Substitutions in a nanobody against an HxlR family regulator

Target, a bacterial transcriptional regulator of the HxlR family: MFDRNTGDPHAEPWRVPPHPCASWPDNGAGIRETLDRVGDKWSVLVIGILAAGPLRYGALRDQVPGISQRMLTLTLRHLERDGLLTRTVYPAVPPRVEYELTPLGEGLRETVYAFVQWATDHNDAIEEARRRYDAR

Starting nanobody, numbered sequentially along the chain: QVQLQESGGGLVQPGGSLRLSCAASGSFFKPIIMGWYRQVPGKERELVATIMSDGDANFADSARGRFTISRGNAKNTVYLQMNNLKPEDTAVYYCWSLILSGGFRSTWGQGTQVTVSS

All structures and outcomes described here were computed, not measured.

Trial 1. T50F+W96L scored far below the starting design, the first parent. In that parent, T50 in CDR2 hydrogen-bonded to the backbone of target D62, and W96 in CDR3 lay against target Q63. The variant had no reliably predicted binding mode. Phenylalanine cannot make threonine's hydrogen bond and leucine offers less surface than tryptophan, so either substitution may have contributed.

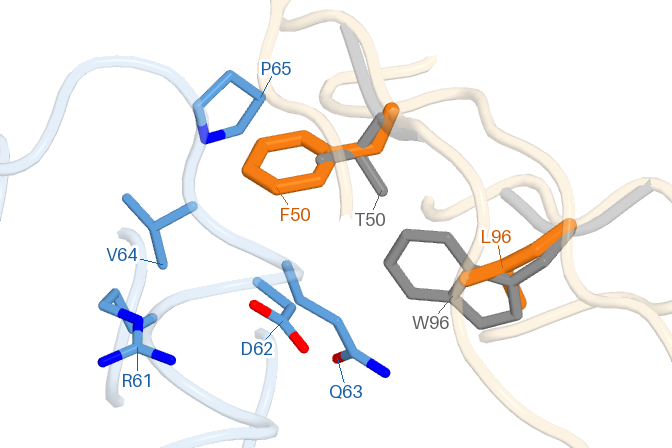
T50F+W96L overlaid on the parent's pose near target D62, Q63 and P65, with old side chains gray, new ones orange and target residues blue. Here and below, any dashes link polar atoms that lie close in one sampled model; the text follows the consensus of the predictions, so the two can differ.

Trial 2. N58K+F104A was strongly disfavored by the calculation. Binder N58 had hydrogen-bonded to the backbone of target R61 and D62, while binder F104 nestled among target G48, R109, V112 and Y113. Replacing a short amide and removing a ring probably undermined separate anchors, and the model could no longer place the nanobody with confidence.

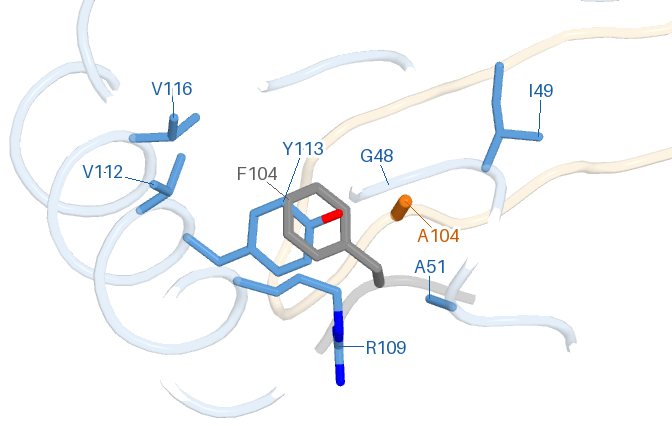
F104A beside target G48, R109, V112 and Y113.

Trial 3. W96N+S101N came out far behind in the prediction, with no dependable complex. Binder S101 had only grazed target Y113, so losing the broad face of W96 against target Q63 was the more plausible cause, though it was not tested alone.

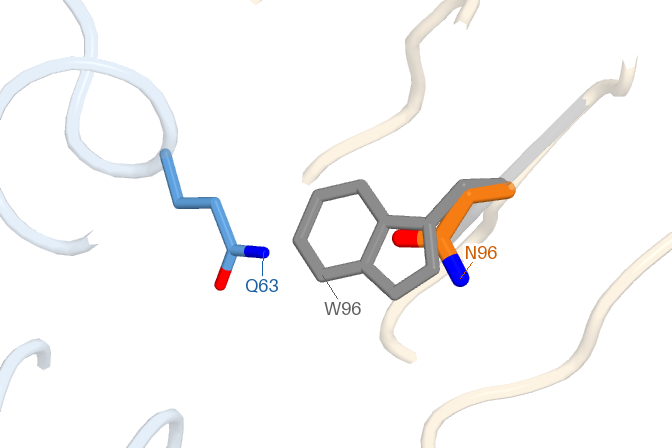
W96N overlaid on the parent's pose at target Q63.

Trial 4. T50I+S106P was much more likely to bind, by the model, and became the parent. Binder I50 traded threonine's hydrogen bond for packing against target Q63 and P65. In CDR3, where serine had just brushed target A52, P106 rested on both I49 and A52 of the target. Nonpolar side chains plausibly suited these surfaces, and proline may also have stiffened the loop.

Contacts shifted elsewhere too. CDR1 residues F28, F29 and I32 met target T120, V116 and L45, respectively, while binder I33, L98 and L100 left target P65, I49 and Y113.

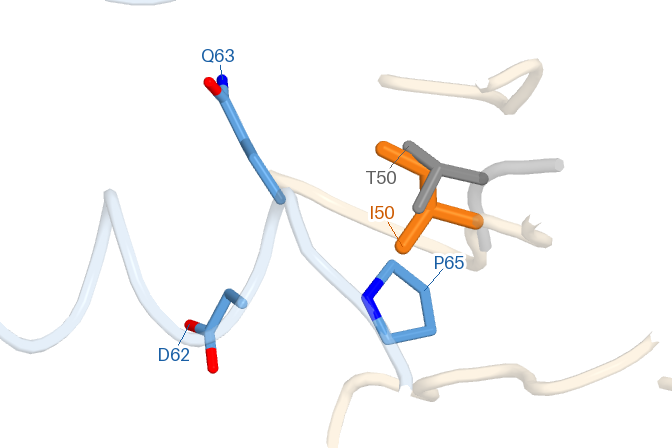
T50I beside target D62, Q63 and P65.

Trial 5. I33S+D56R scored far below the new parent and lacked a credible pose. I33 in CDR1 had made only glancing contact with target I49 and Q63, whereas D56 in CDR2 had lain against target P65 and G66. A long, positive arginine may have fitted that loop poorly, or serine may have deprived CDR1 of nonpolar support.

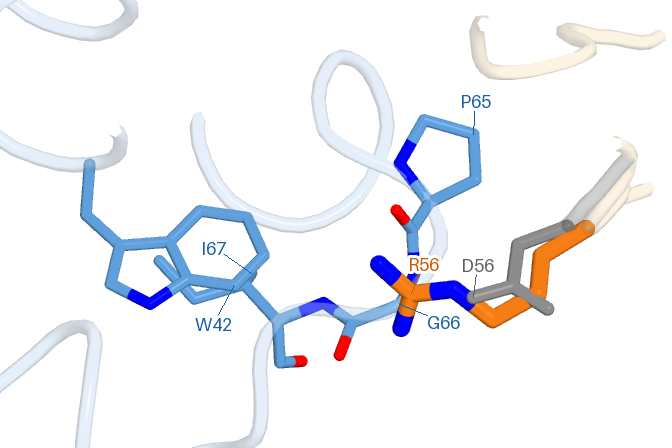
D56R overlaid on the parent's pose near target P65 and G66.

Trial 6. The calculation heavily disfavored I50T+P106T, for which it found no convincing arrangement. Both substitutions put a hydroxyl where the parent had nonpolar packing, on target Q63 and P65 for binder I50 and on target I49 and A52 for binder P106. The starting design had accommodated T50, however, so that residue alone was an unlikely explanation.

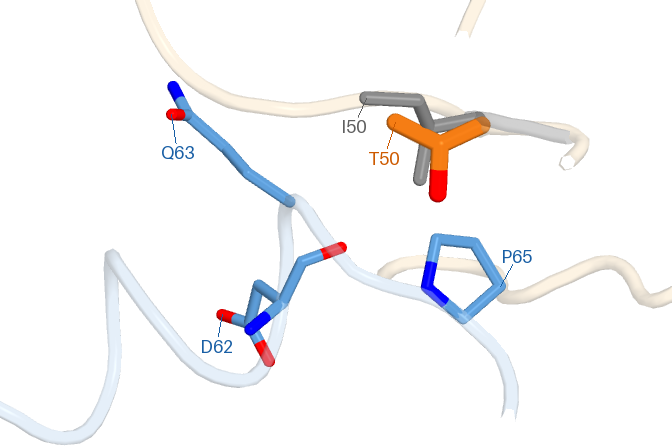
I50T overlaid on the parent's pose near target D62, Q63 and P65.

Trial 7. D56Y+L98W fell far behind the parent in the prediction, and its placement was uncertain. L98 in CDR3 had sat against target G48, where the absence of a side chain allows a close approach to the helix. Tryptophan may have been too large there, although tyrosine also added bulk where binder D56 had met target P65 and G66.

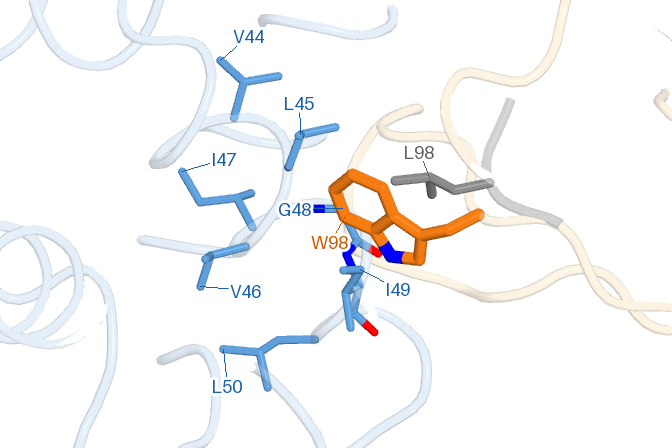
L98W overlaid on the parent's pose near target L45, G48 and I49.

Trial 8. By the model, K30N+P106N was much less likely to bind. N30 in CDR1 reached target T120, whereas lysine had held no lasting contact. Binder N106 kept target A52 but lost I49, a hydrophobic partner ill suited to an amide.

Binder F28, F29 and I32 also lost the packing gained in trial 4. New contacts did not compensate: binder I33 met target P65, and target K41 gained packing from binder M52 and a salt bridge from binder D54.

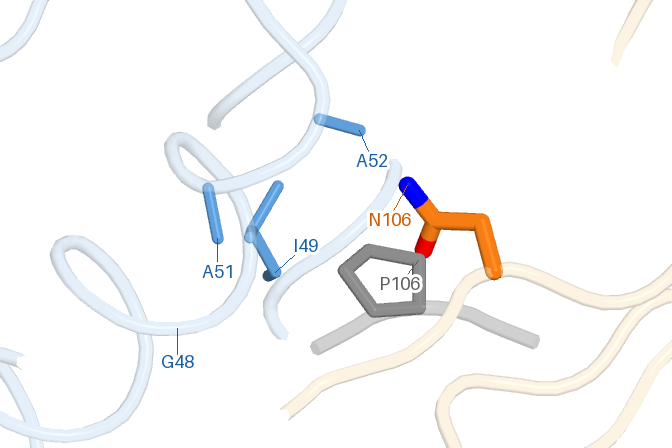
P106N beside target I49 and A52.

Trial 9. I50T+P106K scored far below the parent, again without a trustworthy pose. As in trial 6, binder I50 and P106 were replaced together. A flexible, charged lysine was probably a poor stand-in for proline against target I49 and A52.

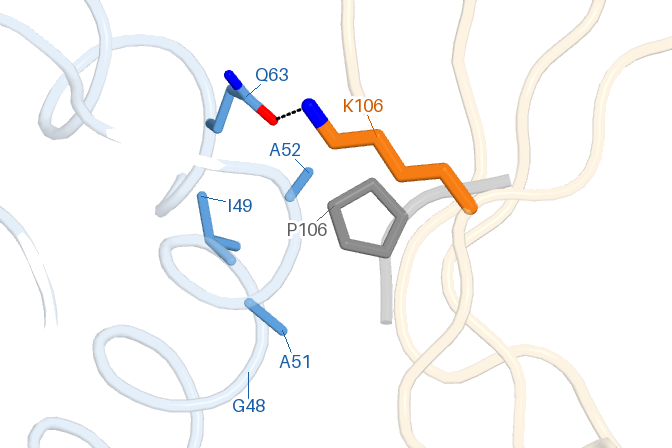
P106K near target G48, I49 and A52.

Trial 10. I33Y+N58M was disfavored by a wide margin, and the predicted complex was unreliable. Methionine could not reproduce the hydrogen bonds from the binder's N58 amide to the backbone of target R61 and D62. Tyrosine may also have crowded target I49 and Q63, which binder I33 had only skimmed.

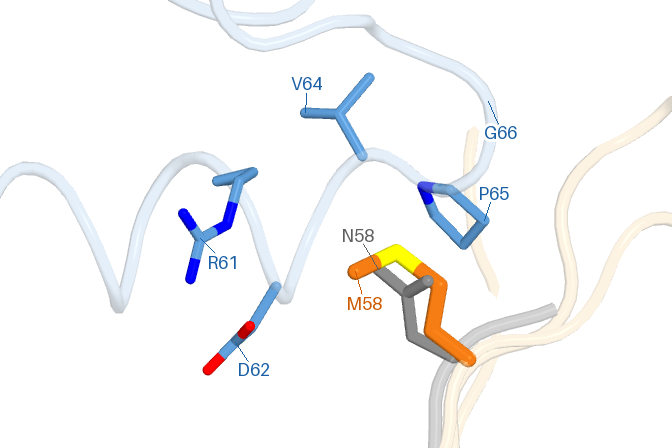
N58M overlaid on the parent's pose near target R61, D62 and P65.

Trial 11. L98H+F104K came out far behind, with no well-defined binding mode in the prediction. In the parent, binder L98 contacted target G48, and binder F104 lay among target V44, G48, R109, V112 and Y113, its backbone hydrogen-bonded to R109. Making both side chains polar probably spoiled this largely nonpolar fit, and lysine would have brought a like charge toward target R109.

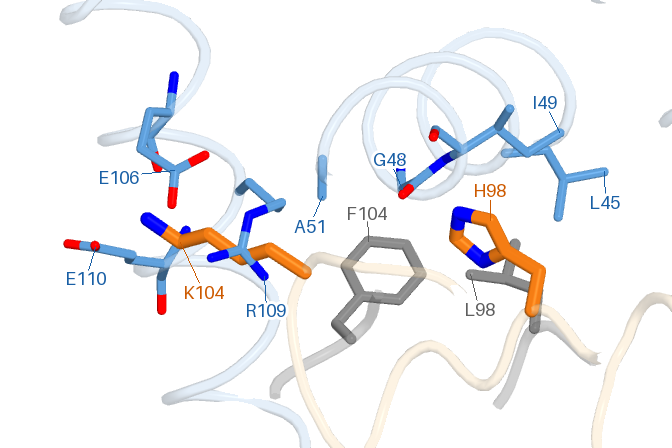
L98H+F104K overlaid on the parent's pose near target L45, G48 and R109.

Trial 12. I50P+F104E also scored far below the parent and could not be placed reliably. Glutamate might have paired with target R109, but it could not supply the ring's packing on target V44, V112 and Y113. Proline may separately have distorted the strand that held binder I50 against target Q63 and P65.

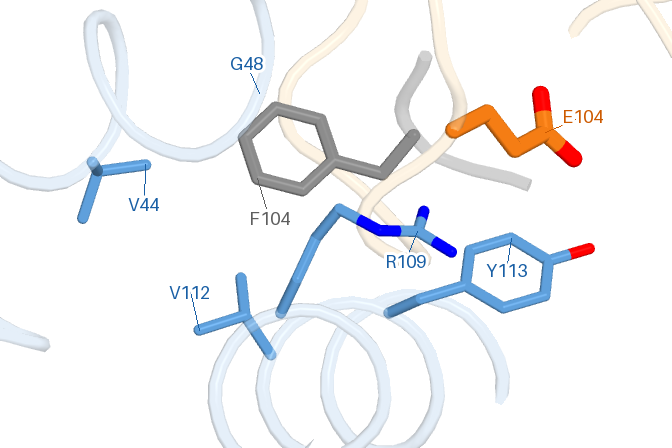
F104E overlaid on the parent's pose near target V44, R109, V112 and Y113.

Trial 13. I32L+M52S was favored by the calculation and was carried forward. Each position kept its partner, binder L32 on target L45 and binder S52 on target P65. The gains lay next door, as binder I33 packed against target L45 and binder D54 formed a salt bridge with target K41. The smaller serine or reshaped leucine may have let the loops settle closer. That salt bridge had also appeared in trial 8, so it did not guarantee a better outcome.

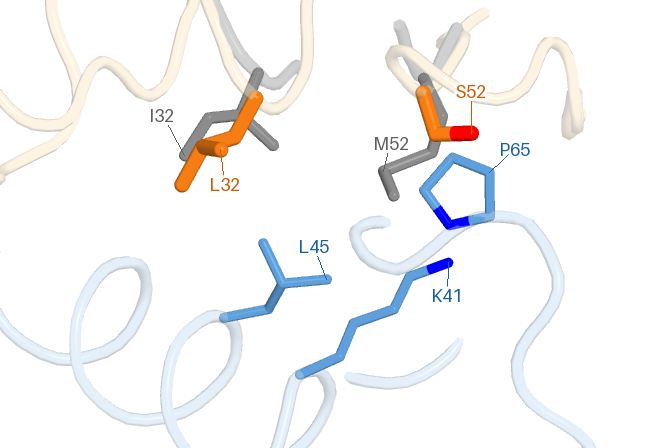
I32L+M52S near target K41, L45 and P65.

Trial 14. F28V+P31V came out ahead in the prediction and became the next parent. Binder F28 had rested on target T120 and N123, but V28 made no persistent contact, and neither did proline or valine at binder position 31. Farther away, binder F104 added target I47 to its partners. The contacts at the substituted positions did not explain the gain; a change in CDR1 shape was one possibility.

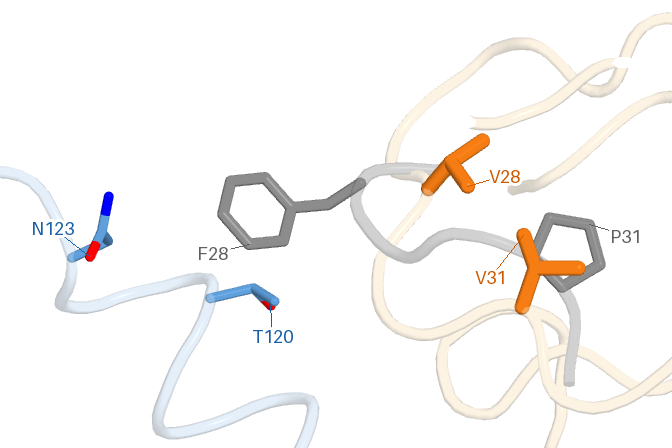
F28V+P31V near target T120 and N123.

Trial 15. G103R+P106H was far less likely to bind than the parent, according to the model. Binder H106 still packed on target I49 and A52 and added hydrogen bonds to the backbone of target G48 and I49. Binder D56 gained a salt bridge to target K41, and binder N58 gained hydrogen bonds to the backbone of target V64 and G66.

However, binder R103 only brushed target Y113, lacking glycine's backbone hydrogen bond to target R109. Binder F104 lost its own backbone bond to that arginine and its contact with target I47, and binder L98 left target L45. A poorer seating of CDR3 apparently outweighed the new polar contacts.

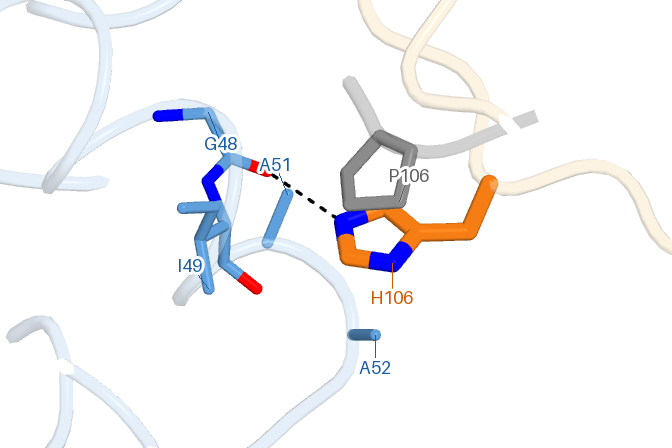
P106H beside target G48, I49 and A52.

The best design was that of trial 14, carrying F28V+P31V+I32L+T50I+M52S+S106P. It scored far above the starting design, and its interface was predicted with confidence.

Final nanobody: QVQLQESGGGLVQPGGSLRLSCAASGSVFKVLIMGWYRQVPGKERELVAIISSDGDANFADSARGRFTISRGNAKNTVYLQMNNLKPEDTAVYYCWSLILSGGFRPTWGQGTQVTVSS

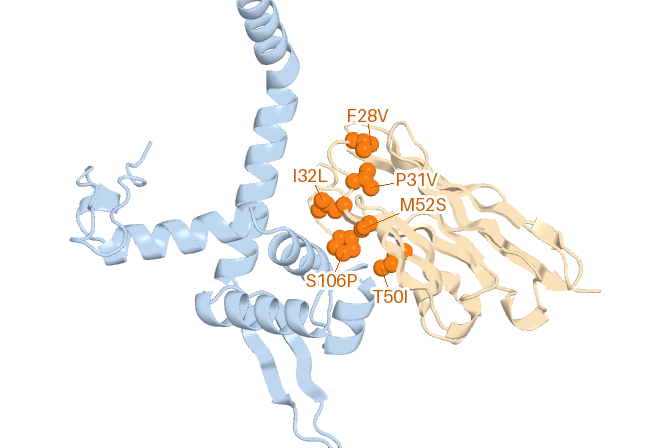
The final complex, with the target pale blue, the binder pale orange and side chains that differ from the start as orange spheres.

Because substitutions came in pairs, preferences at single positions remained inferences. Against the target's helices, the predictions favored nonpolar side chains: aromatic F104 among target V44, I47, G48, R109, V112 and Y113, compact P106 on target I49 and A52, and aliphatic L32, I33 and L98 around target L45. Binder F29 and L100 extended this surface to target T120 and V116, while the backbone at G103 and F104 bonded to target R109.

Along the target's R61 to G66 stretch, the predictions favored a mixture. Binder I50 and W96 supplied packing, with short S52 and D56 beside target P65. The amide of binder N58 bonded to the target backbone, framework Y37 bonded to target Q63, and acidic D54 paired with target K41.

The calculation disfavored variants that removed the rings at binder positions 96 or 104, replaced N58, put polar residues in place of P106, or added bulk at 56, 98 or 103. Extra hydrogen bonds and salt bridges did not rescue designs that gave up established packing.